# Side-chain changes in a nanobody against S-adenosylmethionine decarboxylase proenzyme

Target, S-adenosylmethionine decarboxylase proenzyme from Chloroflexota: MHLMIDGYTADRKLLWDQSRVKGFLETYPSKLGMTSISPPNVVSYKGSKETDWGISGVVLIAESHISVHTFPERNYLNVDIFSCKWFDPDKAEHEVSKLFGVQRTKSNLIERGIEYLTDDEAEEGMLIERLSLADNE

Starting nanobody (VHH): QVQLVESGGGLVQAGGSLRLSCTASGRTDSIDEMAWFRQAPGKEREFLATVFLDDGKIYYMDSVKGRFTISRDKGKNTVYLQMDSLKPEDTAVYYCTAYVYGYDFRAYWGQGTQVTVSS

Predicted structure:
Amino acid sequence: MHLMIDGYTADRKLLWDQSRVKGFLETYPSKLGMTSISPPNVVSYKGSKETDWGISGVVLIAESHISVHTFPERNYLNVDIFSCKWFDPDKAEHEVSKLFGVQRTKSNLIERGIEYLTDDEAEEGMLIERLSLADNE
Amino acid sequence: QVQLVESGGGLVQAGGSLRLSCTASGRTDSIDEMAWFRQAPGKEREFLATVFLDDGKIYYMDSVKGRFTISRDKGKNTVYLQMDSLKPEDTAVYYCTAYVYGYDFRAYWGQGTQVTVSS
């Protein structure tokens, strides 16, 4: 499952809170019944355009990931949840909304690659491919 | 800190019912969400149901929707899981979880309570 959330009219103070983004990325993999393979990478960004300033973070999970990009000067964030396990997309959207003070959301849910494999074959195939890449590096 | 204690597990025949309880103590006013998970032997932990404490919104895993009901008692810092029409595949350790959204989004877990459904 791949859920993409756009959060509008979010709380600017919460969007600048780097510890909040980090805490979300540290905790949310376990809510999905998964274990991250490394600590999240979370940085603040202040480029040339002030409206693009914010916090970006990502956490890698085996064959999955979660990313967050905040834009406090736009009262906006996006969250990307890619999971090899089922999760409730409405629950996830609600949790993100509570965590960042989001008043309006727009989301898209996509399934990827499953049309060529059974659920068990897709899971096994992804694990085997990942182990092969690790061996070659 | 938040501490969670589950109770109400046990042995029940298929088709029967159980009610699990989870009581929170410590900094309970900081809790934003409480949830139930389960873990069967040799399987990964799975989500069952959750309740948000500020607005009362509830979400269920599809496989238990209609059989399980989450509820809460605000005055006792307690959430319940009413489990009806139990099946042998519902046999697992059932865990209560509390989420604190605060500055760094933390999860607290109970020690679990065993539920065994016999045929």

The site lay mainly on two helical stretches of the target, one bearing Arg20, Gly23, Phe24, Thr27 and Lys31, the other Asp90, Lys91, His94, Glu95, Lys98 and Leu99. The nanobody's CDR2 faced the second stretch, while CDR3 reached both, and CDR1 and framework residues added further contacts. Numbering is sequential along each chain and follows no antibody scheme.

All structures and changes in binding described here were computed, and none was measured. Each candidate was built on and compared with the template, meaning the best design up to that point.

## 1. F52D

The change F52D in CDR2 gave a predicted loss in binding. Phe52 had packed against the target's His94 and Glu95, whereas the aspartate variant could not be placed reliably on the target. Aspartate removed the ring and would bring a negative charge near Glu95, either of which may have hurt. The starting design remained the template.

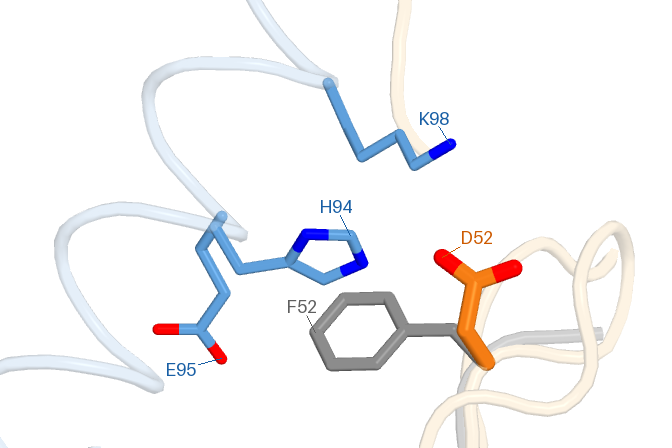
F52D laid onto the earlier pose, with the old side chain gray, the new one orange and target His94, Glu95 and Lys98 blue. Throughout, dashed lines are the polar contacts of just the one model drawn; the description keeps to bonds found in a majority of the models.

## 2. F52L and Y103P

A loss was predicted for F52L with Y103P, and neither was kept. No dependable binding pose emerged. Leucine is hydrophobic but lacks the flat face that Phe52 offered to target His94 and Glu95. Tyr103 in CDR3 had no steady target contact, although proline could have distorted its loop. The two effects could not be separated.

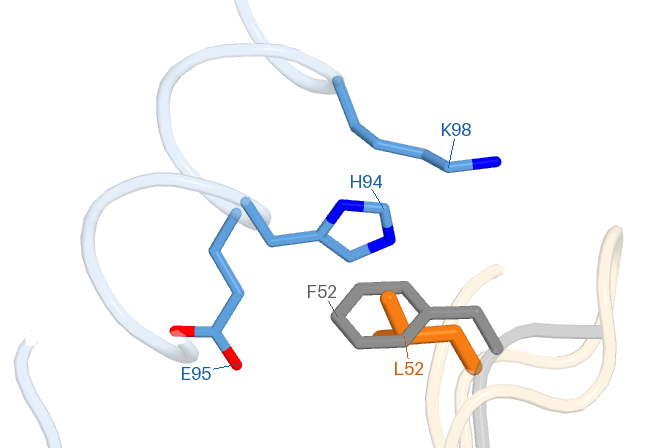
F52L beside target His94, Glu95 and Lys98.

## 3. D55P and Y59N

Combining D55P and Y59N in CDR2 led to a predicted loss, leaving the template unchanged. Asp55 had formed a hydrogen bond to target His94 and a salt bridge to Lys98, while Tyr59 lay against target Asp90, Lys91 and His94. The variant's placement was uncertain. The missing charge, a constrained backbone or the smaller surface of asparagine could each have contributed.

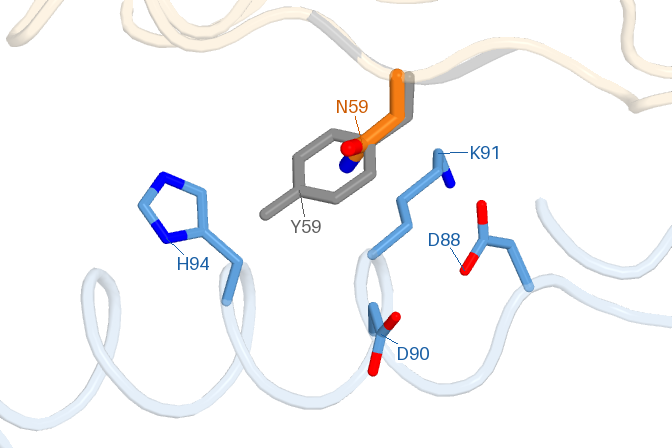
Y59N overlaid on the earlier pose, with target Asp88, Asp90, Lys91 and His94.

## 4. D55Y

On its own, D55Y produced a predicted loss and was dropped. Asp55's polar contacts with target His94 and Lys98 gave way to a poorly defined complex. Like proline, tyrosine removed a small acidic side chain, so either charge or fit within the loop may have mattered.

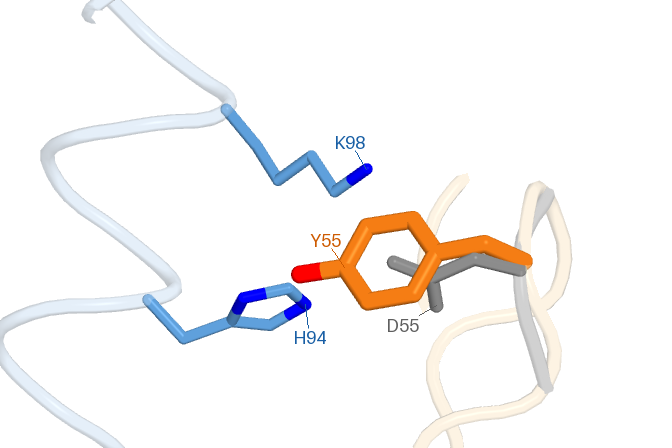
D55Y superimposed on the earlier pose near target His94 and Lys98.

## 5. F52L and Y99S

The candidate carrying F52L and Y99S showed a predicted loss and was set aside. It lacked both the ring that met target His94 and Glu95 and the CDR3 ring that met target Thr27 and Lys31. Reduced packing on both helices was a plausible cause, but there was no reliable pose in which to examine it.

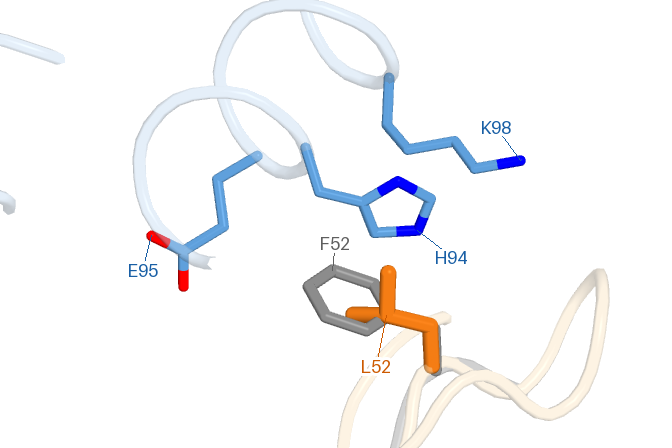
F52L laid onto the earlier pose, facing target His94, Glu95 and Lys98.

## 6. F52N

F52N resulted in a predicted loss, so the starting design stayed in place. The variant had no well-defined position on the target. Because asparagine is neutral, charge repulsion could not explain every loss at this position. The simpler inference was that the surface formed by target His94 and Glu95 favored an aromatic ring.

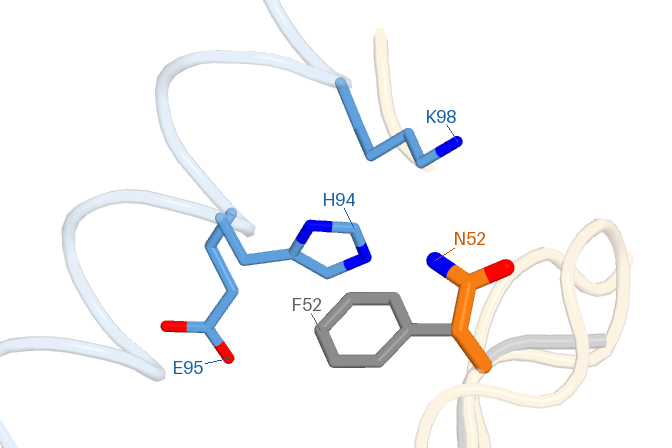
F52N overlaid on the earlier pose, with target His94, Glu95 and Lys98.

## 7. I58M and D104S

Together, I58M and D104S brought a predicted gain, and this candidate became the template. Position 58 in CDR2 made no steady target contact as either residue. In CDR3, Asp104 had only grazed target Ser19 and Gly23, whereas Ser104 packed against Ser19. A small neutral side chain may have suited this spot better, although an indirect contribution from Met58 could not be excluded.

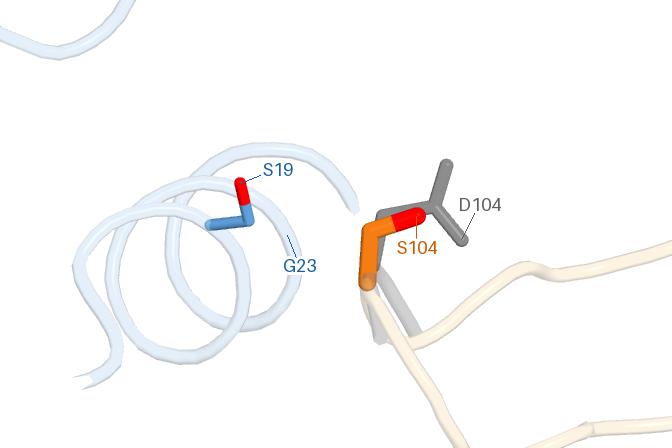
D104S next to target Ser19 and Gly23.

## 8. Y103L and F105S

A large predicted loss followed Y103L with F105S, and both were discarded. Tyr103 had only brushed target Asp17, Ser19 and Arg20, but Phe105 had packed against target Gly23, Phe24, Thr27, Lys31 and Leu99, spanning the two helices. The variant could not be positioned with confidence. Serine was probably too small and polar for that patch, though it was not tested alone.

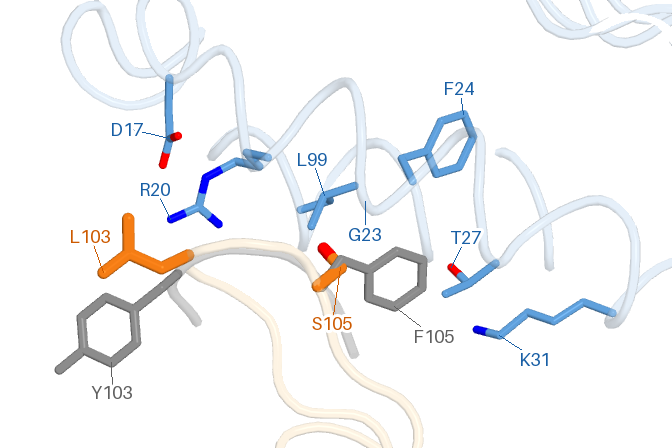
F105S and Y103L among target Asp17, Arg20, Gly23, Phe24, Thr27, Lys31 and Leu99.

## 9. Y101L and S104Y

For Y101L with S104Y, the predicted loss was large and the template was retained. Tyr101 had rested on target Lys98 and Leu99 and made a backbone hydrogen bond to Arg20, while Ser104 sat against target Ser19. No trustworthy arrangement replaced these contacts. Leucine may have covered less of one helix, or the new tyrosine may have crowded the other.

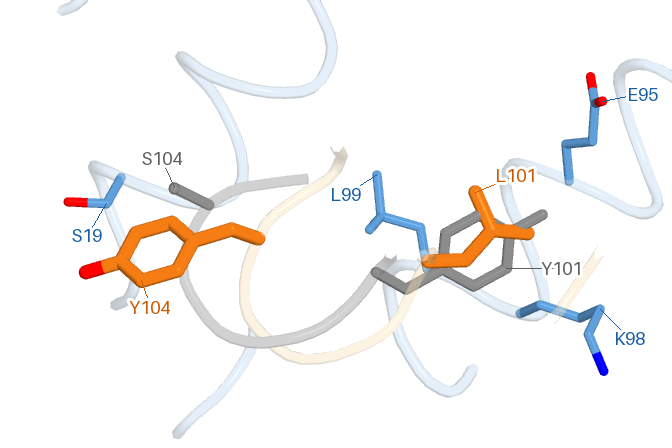
Y101L and S104Y with target Ser19, Glu95, Lys98 and Leu99.

## 10. D54Y and S104H

Pairing D54Y with S104H caused a large predicted loss, and neither change went forward. Asp54 in CDR2 had formed a salt bridge to target Lys98, which tyrosine cannot reproduce. Histidine added bulk where Ser104 had met target Ser19. With the pose unresolved, this candidate alone did not distinguish the two explanations.

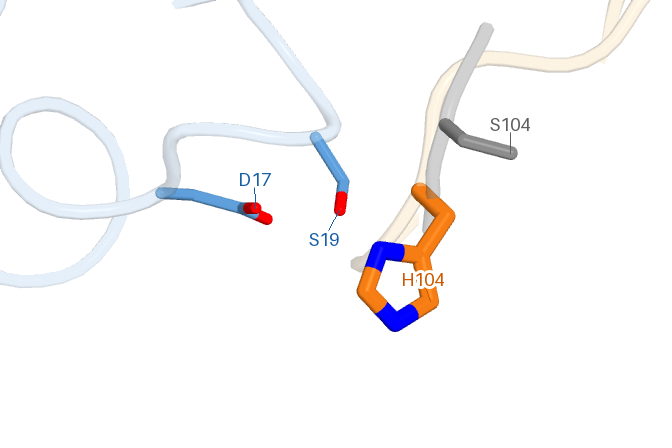
S104H beside target Asp17 and Ser19.

## 11. D54Y

D54Y alone also gave a large predicted loss and was rejected. The complex was again ill-defined, even with the binder's Ser104 intact. Replacing Asp54 with tyrosine was therefore sufficient for a large loss, which suggested that target Lys98 favored a compact acidic partner. The effect of S104H itself remained unknown.

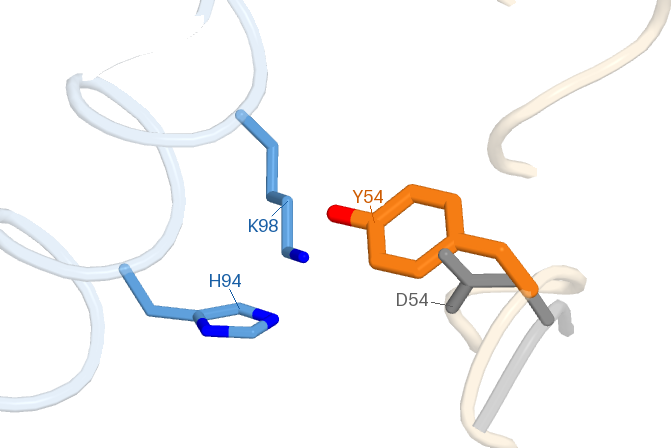
D54Y near target His94 and Lys98.

## 12. Y103S and F105L

A gain was predicted for Y103S with F105L, and both entered the template. Ser103, like the tyrosine, only skimmed target Asp17, Ser19 and Arg20. Leu105 kept the packing on target Phe24, Thr27, Lys31 and Leu99, gave up Gly23 and made a backbone hydrogen bond to Thr27. Elsewhere, the binder's Arg45 gained a backbone hydrogen bond to target Lys85, while its Ser104 stopped packing on target Ser19.

Set against candidate 8, this suggested that position 105 needed a hydrophobic side chain but not necessarily a ring. The gain could not be assigned to either change alone.

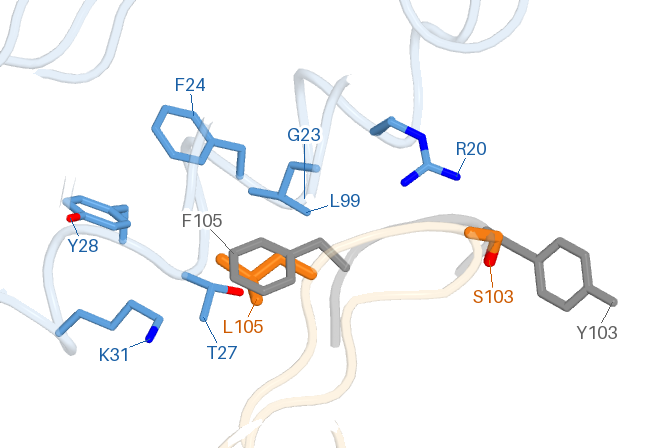
F105L and Y103S with target Arg20, Gly23, Phe24, Thr27, Tyr28, Lys31 and Leu99.

## 13. Y99F and L105Y

Y99F and L105Y together yielded a predicted loss and were not adopted. Phe99 preserved the packing on target Thr27 and Lys31. Tyr105 reached target Gly23 and traded packing on Lys31 for a hydrogen bond, but lost the backbone bond to Thr27. Also lost were the binder's Phe37 packing on target Ser30 and the hydrogen bonds from its Arg45 and Asp55 to target Lys85 and His94, respectively. The larger residue at 105 may have shifted the nanobody, although removing Tyr99's hydroxyl could also have mattered.

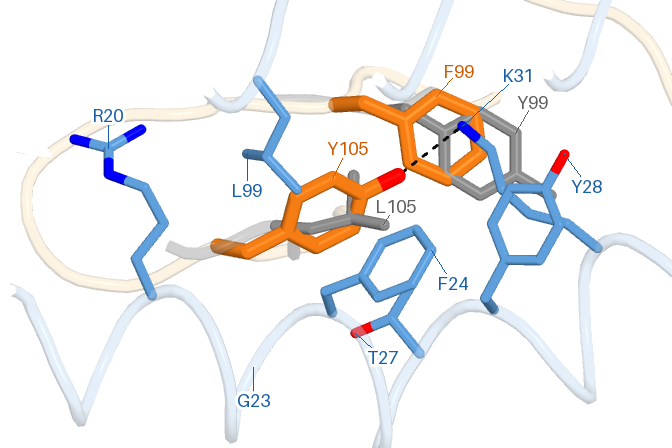
L105Y and Y99F among target Arg20, Gly23, Phe24, Thr27, Tyr28, Lys31 and Leu99.

## 14. Y99L

The single change Y99L led to a large predicted loss, and the template kept its tyrosine. That residue had lain against target Thr27 and Lys31, whereas the leucine variant found no convincing pose. Since phenylalanine had maintained those contacts, the shape and reach of a ring appeared more important here than hydrophobicity alone.

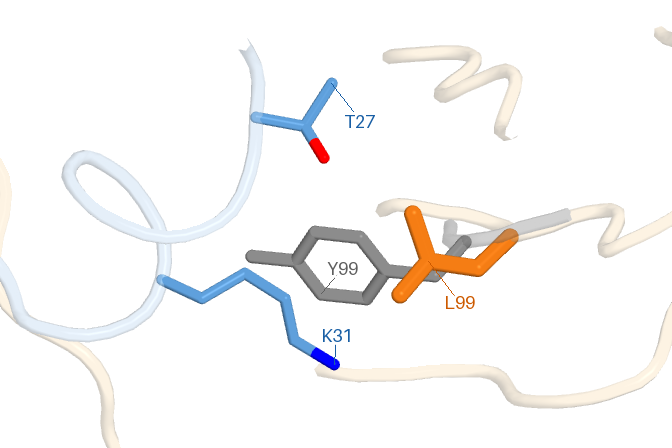
Y99L facing target Thr27 and Lys31.

## 15. V100D

V100D in CDR3 produced a predicted gain and was carried forward. Neither valine nor aspartate made steady contact with the target. The neighboring binder residue Tyr101 gained packing on target Glu95, while the binder's Asp55 lost its hydrogen bond to target His94. These contacts did not clearly explain the gain, which may have reflected a change in loop conformation.

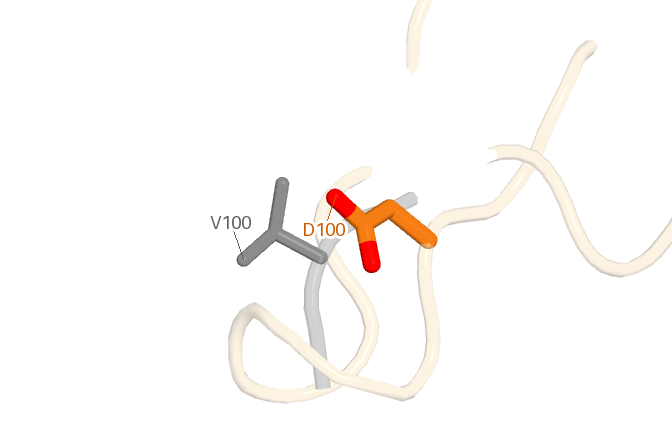
V100D, with no target residue close enough to be drawn.

## Final design and target preferences

Candidate 15 was the best design overall, with a large predicted gain over the start and a confidently modelled interface. It carried I58M, V100D, Y103S, D104S and F105L.

Final nanobody: QVQLVESGGGLVQAGGSLRLSCTASGRTDSIDEMAWFRQAPGKEREFLATVFLDDGKMYYMDSVKGRFTISRDKGKNTVYLQMDSLKPEDTAVYYCTAYDYGSSLRAYWGQGTQVTVSS

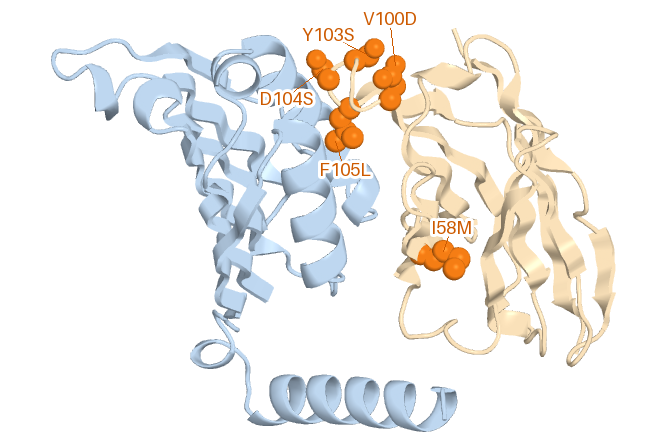
The whole final complex, with the target pale blue, the binder pale orange and side chains that differ from the start as orange spheres.

The predictions favored aromatic binder side chains lying against the target helices: Phe52 on His94, Glu95 and Lys98; Tyr99 on Thr27 and Lys31; Tyr59 on Asp90, Lys91 and His94; and Tyr101 on Glu95, Lys98 and Leu99. Single changes supported the first two, while the others were altered only in pairs. Acidic binder residues complemented the target's lysines, most clearly Asp54 opposite Lys98. The salt bridges from binder Glu33 and Glu44 to target Lys31 and Lys85 were present in the final design but untested.

In CDR3, the favored combination placed leucine at 105 against target Phe24, Thr27, Lys31 and Leu99, with small serines at 103 and 104 and aspartate at the noncontacting position 100. The predictions argued against removing the rings at binder positions 52 and 99 or replacing Asp54 or Asp55 with tyrosine. Less certainly, because the evidence came from paired changes, they also disfavored serine or tyrosine at 105, bulky residues at 104, and proline at 55 or 103.